Biochemist: The site on this SseB protein N-terminal domain-containing protein from Eubacteriales mixes acidic side chains with hydrophobic ones and exposed loop backbone. How does an antibody Fv cover all that without burying unpaired charge?

The target is: MDEYKNFTEEMLKDGSTLCYLKHRFLSKKTREQLDWLLACLRDSVLIVPTLPVSGKPDFLESDDGVRFLPVFSQEKQLPPDYMEEFDLRRMGIEECVGLAKEYPDCSGLVLDGFTEAMIIEYDLTDAILRIPSRLHPKEEEKGDAEA

The starting Fv is: VH: QVQLQQSDAELVKPGASVKISCKASGYNSTNYFVHWAKQKPEQGLEWIGYIIPEEGSTKYNEKFKGKATLTADKSSSTAYMQLNSLTSEDSAVYFCKRTLQNHWGQGTTLTVSS VL: DIQMTQSPASLSVSVGETVTITCRASENIDNKLAWYQQKQGKSPQLLVYAASDLVDGVPSRFSGSGSGTQYSLKINSLQSEDFGSYYCQHSYNYPRTFGGGTRLEIK

Structural biologist: Every structure and outcome here is computed, and none is measured. Numbering runs sequentially along each chain, with no antibody scheme. Each variant is compared with the template, the best design so far.

Biochemist: Take VH T99K with VL Y49F. T99, in CDR-H3, rests against the target's D81 and E85, and framework Y49 against its P80.

Structural biologist: Predicted affinity decreases. The complex cannot be modelled reliably, so contacts offer no explanation, and neither substitution can be singled out.

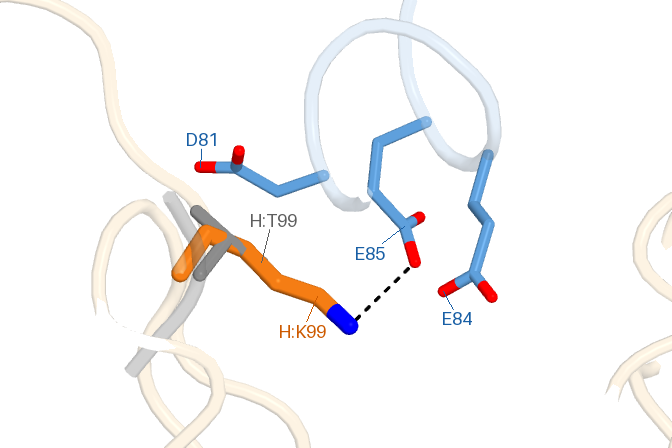
VH T99K near target D81, E84 and E85, with the old side chain gray, the new one orange and target residues blue. Dashes in these pictures mark polar contacts in a single prediction; some don't hold up in repeat predictions, and the text doesn't count them.

Biochemist: What about VL Y49R with VL Y94F? Besides Y49's contact with P80, Y94 in CDR-L3 hydrogen-bonds to target E85.

Structural biologist: This variant is a poorer predicted binder, again with an uncertain pose. Phenylalanine cannot make that hydrogen bond, which may contribute.

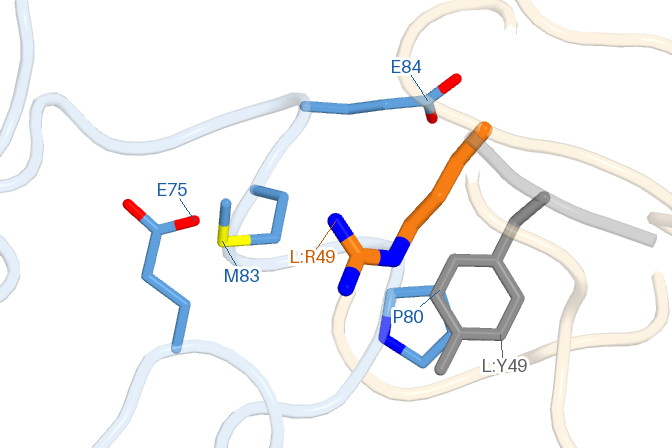
VL Y49R with target E75, P80, M83 and E84.

Biochemist: And VH N28T with VL D53R? N28, in CDR-H1, grazes target E61, while D53, in CDR-L2, has no consistent partner.

Structural biologist: The pair is computed to be favorable and becomes the template. T28 makes a backbone-to-backbone hydrogen bond with E61, while R53 bonds to the target's E75 backbone and lies against K76. Either could help, as could replacing an acid with a base near an acidic surface.

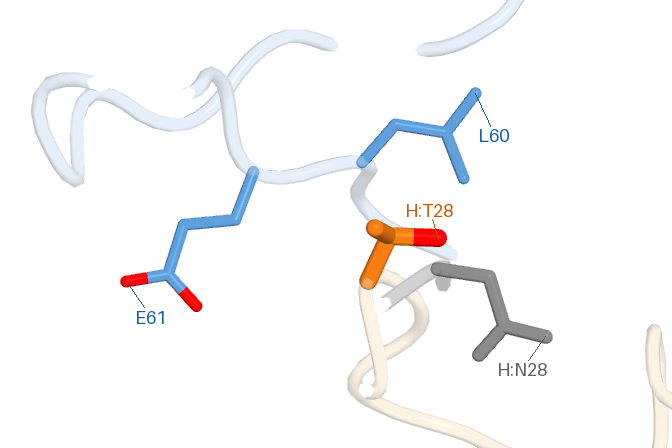
VH N28T with target L60 and E61.

Biochemist: How do VH N31G and VH N102P fare? N31 touches target L51 and D58, with hydrogen bonds to the P57 backbone and to D58. N102, in CDR-H3, only brushes P80.

Structural biologist: Predicted affinity increases, and both are kept. G31 retains just its backbone bond to D58, and P102 has no lasting contact. The contacts don't explain the gain, though loop shape might.

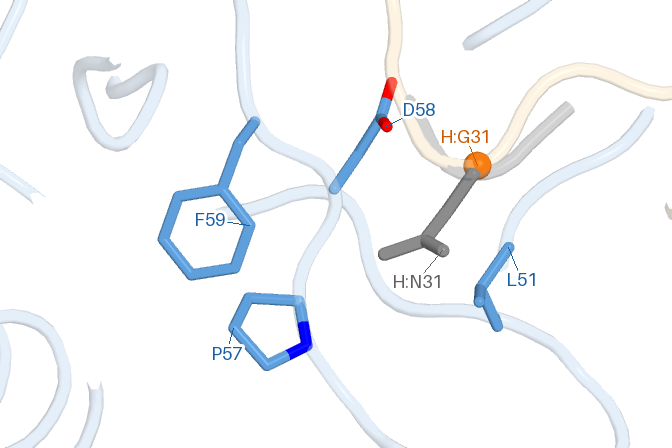
VH N31G with target L51, P57, D58 and F59.

Biochemist: Consider VL Y94R with VL R96F in CDR-L3. Y94 now only skims target E85, with which R96 forms a salt bridge.

Structural biologist: That combination is computed to be unfavorable. R94 reaches target P52 and the E85 backbone, but F96 scarcely meets E84. The new contacts perhaps fail to repay the lost salt bridge.

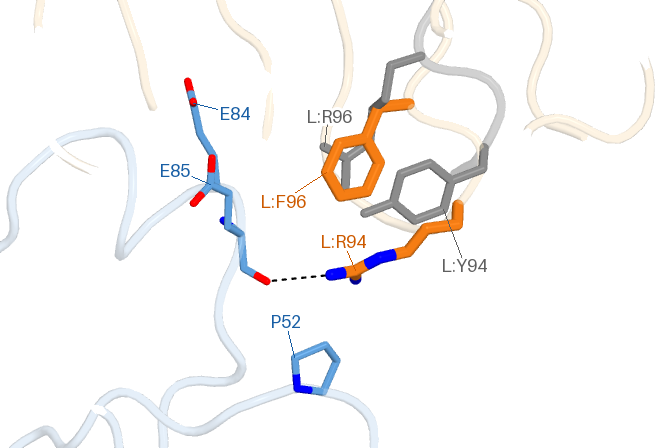
VL Y94R and R96F with target P52, E84 and E85.

Biochemist: Suppose VL Y94R comes with VH Q101V instead. Y94 skims E85, and Q101, in CDR-H3, is at the edge of target D81.

Structural biologist: The result is a poorer predicted binder. V101 stays marginal, and R94 only brushes P52 and E85, so the arginine may be poorly seated.

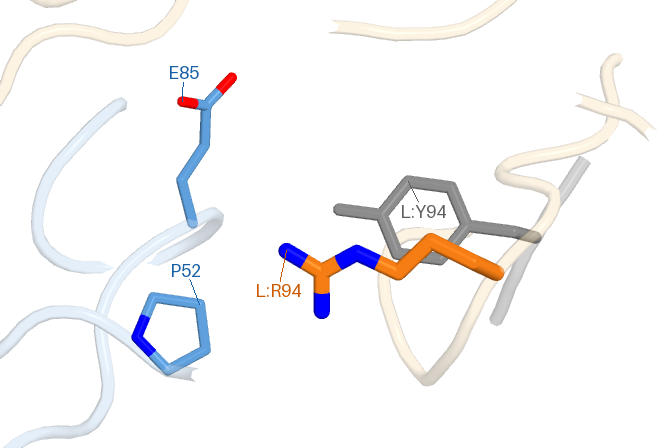
VL Y94R with target P52 and E85.

Biochemist: What of VH T30S with VH F33N in CDR-H1? T30 hydrogen-bonds to target D58 and the F59 backbone and leans on F59 and R67. F33 nestles against P52, E85 and F86.

Structural biologist: Predicted affinity decreases sharply, and no dependable pose emerges. Both substitutions remove nonpolar surface, a plausible cost, but this variant cannot apportion it.

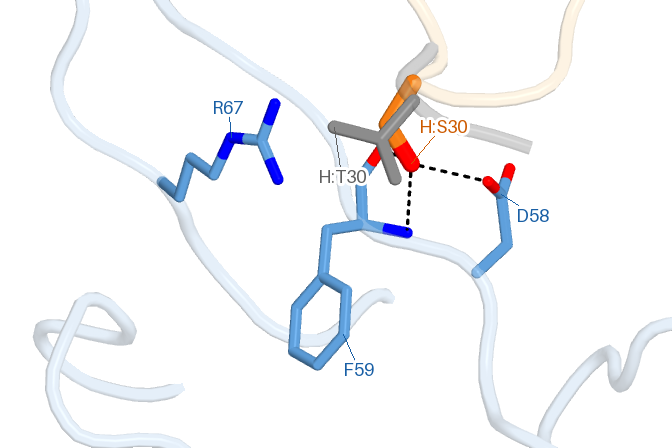
VH T30S with target D58, F59 and R67.

Biochemist: And VL R96F alone, where the arginine pairs with target E85?

Structural biologist: On this template it is computed to be unfavorable. F96 only grazes E84, apparently giving up a salt bridge for little packing.

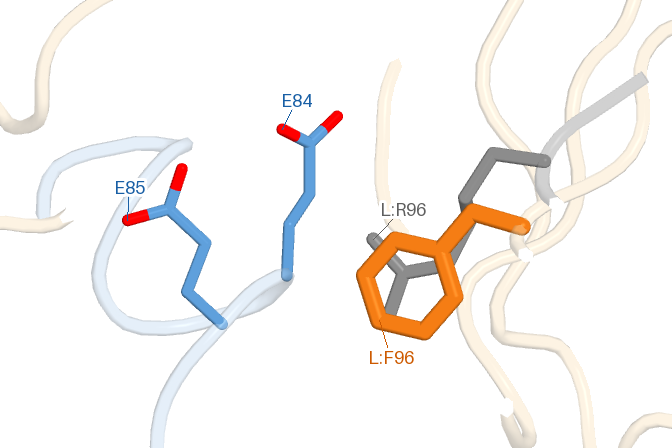
VL R96F with target E84 and E85.

Biochemist: How about VL Y94R with VL P95I? Y94 has its faint E85 contact, and P95 has no regular partner on the target.

Structural biologist: This is a better predicted binder and the new template. R94 lies against P52 and E85, bonds to the E85 backbone, and now forms a salt bridge with target D87. I95 stays off the target, so replacing proline may work by letting the loop position the arginine.

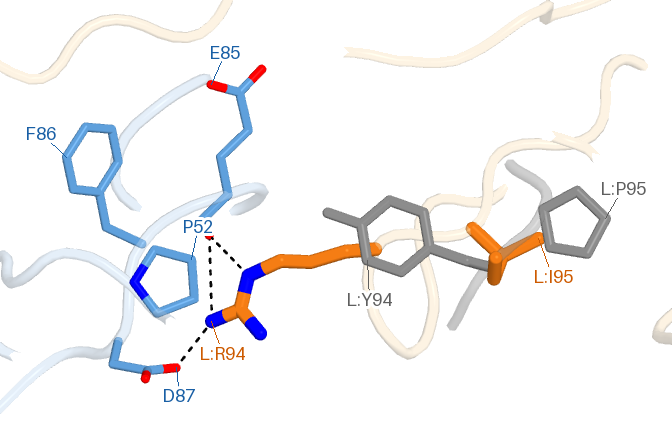
VL Y94R and P95I with target P52, E85, F86 and D87, the old binder overlaid on the new pose.

Biochemist: Take VH T28F with VL R53K. T28 has its backbone bond to E61, and R53 its contacts with the E75 backbone and K76.

Structural biologist: Predicted affinity is essentially unchanged, and the template stays. F28 keeps the bond, which needs no particular side chain. K53 only skims target E75, K76 and M83, suggesting that R53's contacts are modest or their loss is offset.

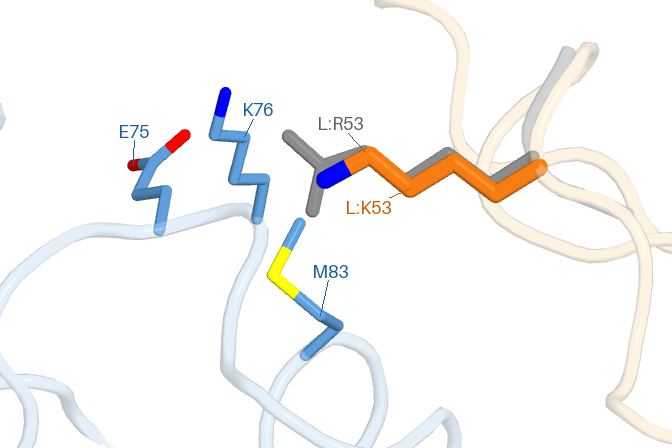
VL R53K with target E75, K76 and M83.

Biochemist: What happens with VH E54D and VH E55R in CDR-H2? E54 touches target L51 and pairs with K56. E55 lies along L51, V53 and S54, hydrogen-bonding to the latter two.

Structural biologist: The variant is a far poorer predicted binder. D54 keeps the salt bridge but loses L51, while R55 loses the hydrogen bonds and puts positive charge beside K56. Repulsion and lost contacts probably combine.

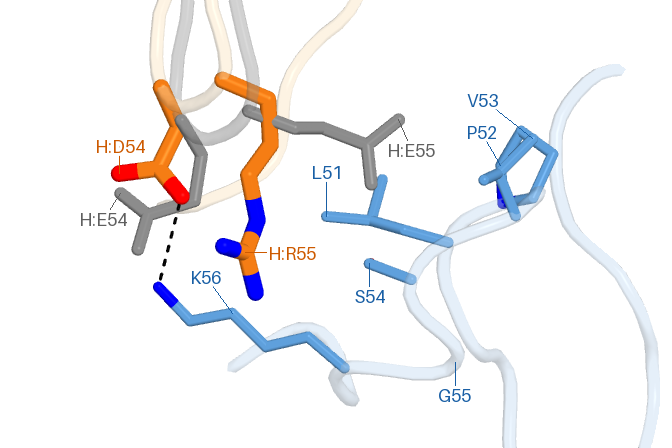
VH E55R and E54D with the target stretch from L51 to K56.

Biochemist: And VL R96F on the present template, where R96 bridges to both E84 and E85?

Structural biologist: Here predicted affinity increases, so F96 is kept. Its ring sits against both glutamates. The earlier variant with R94 and F96 lacks only P95I, so that substitution seems to let the loop accommodate the ring, with R94 supplying nearby positive charge.

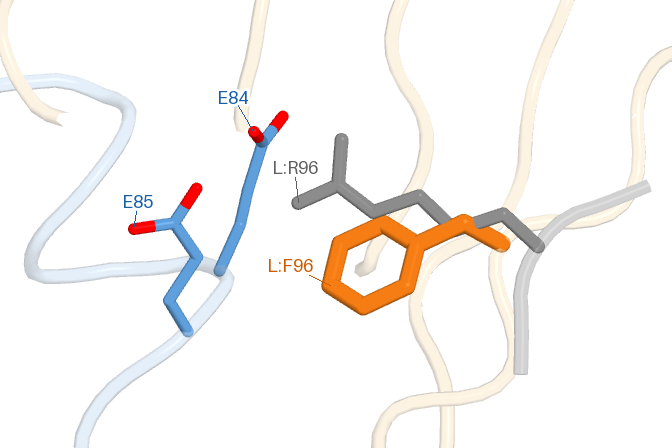
VL R96F with target E84 and E85.

Biochemist: Consider VH S29D with VH Q101V. S29, in CDR-H1, hydrogen-bonds to target D58, and Q101 still grazes D81.

Structural biologist: Together they are computed to be favorable and join the template. D29 touches D58 despite their like charges, and V101 remains peripheral, so the local contacts don't explain it. VH K97 gains a salt bridge to E85, which may help, although VL F96 loses contact there.

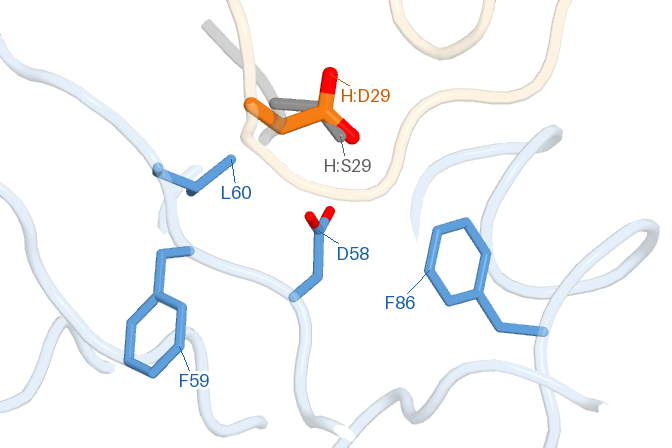
VH S29D with target D58, F59, L60 and F86.

Biochemist: What does VH F33N do alone, given the ring's contacts with P52, E85 and F86?

Structural biologist: It is computed to be strongly unfavorable. N33 hydrogen-bonds to E85 but leaves P52 and F86, and VH T30 loses backbone bonds to D58 and F59. The ring likely both covers a hydrophobic patch and steadies CDR-H1.

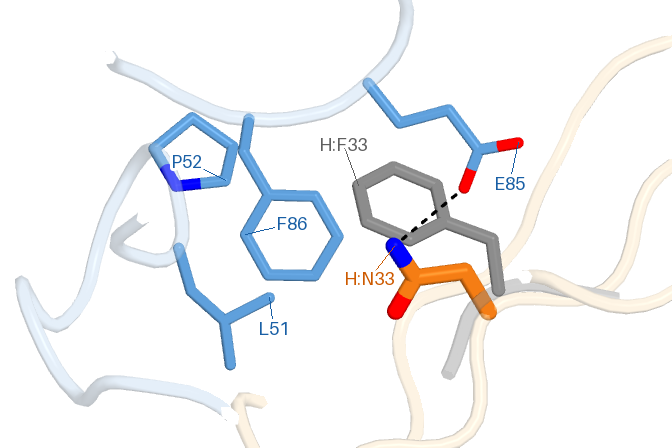
VH F33N with target L51, P52, E85 and F86.

Biochemist: And VH D29I with VL Y49V? D29 sits against D58, while Y49 bonds to the target's L78 backbone and touches P80 and M83.

Structural biologist: Predicted affinity decreases. I29 contacts D58 and target Y82, and V49 contacts P80 and E84. The L78 bond from Y49 and the K97 bridge to E85 disappear, perhaps outweighing the relief of repulsion.

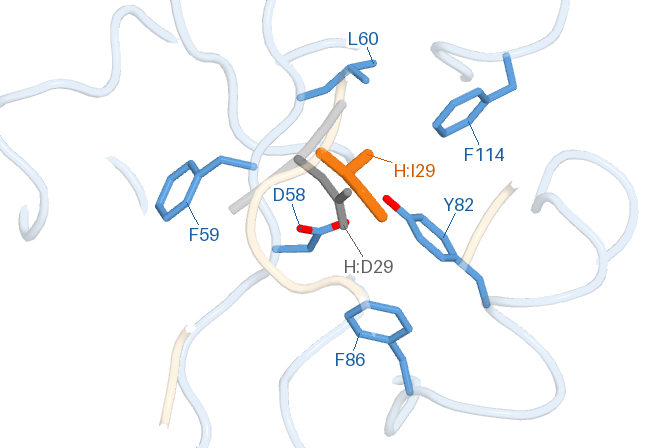
VH D29I with target D58, F59, L60, Y82, F86 and F114.

Biochemist: Which design comes out best overall?

Structural biologist: The one with VH N28T, S29D, N31G, Q101V and N102P, plus VL D53R, Y94R, P95I and R96F. It is a far better predicted binder than the start, with a confidently modelled interface.

Its sequence is: VH: QVQLQQSDAELVKPGASVKISCKASGYTDTGYFVHWAKQKPEQGLEWIGYIIPEEGSTKYNEKFKGKATLTADKSSSTAYMQLNSLTSEDSAVYFCKRTLVPHWGQGTTLTVSS VL: DIQMTQSPASLSVSVGETVTITCRASENIDNKLAWYQQKQGKSPQLLVYAASRLVDGVPSRFSGSGSGTQYSLKINSLQSEDFGSYYCQHSYNRIFTFGGGTRLEIK

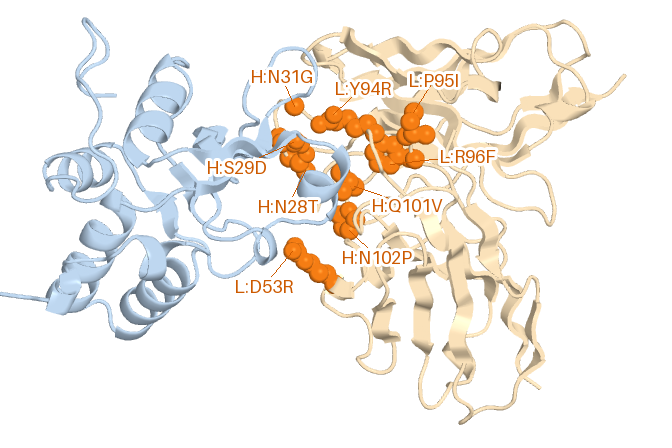
The whole final complex, target pale blue and binder pale orange, with side chains that differ from the start as orange spheres.

Biochemist: So what does this target want?

Structural biologist: The predictions favor an aromatic ring at VH 33 against P52 and F86, and CDR-H1 backbone bonds to D58, F59 and E61, with T30 at their center. They favor glutamates at VH 54 and 55 along the loop bearing K56. The target's acids take basic partners, VH K97 for D81 and E85 and VL R94 for D87, while VH L100 covers P79, Y82 and F114. VL R94 and F96 are favored only alongside I95.

Avoid a small polar residue at VH 33 and, less certainly, positive charge beside K56. Keep tyrosine at VL 49 too, since every replacement fares worse, although each comes with a second substitution.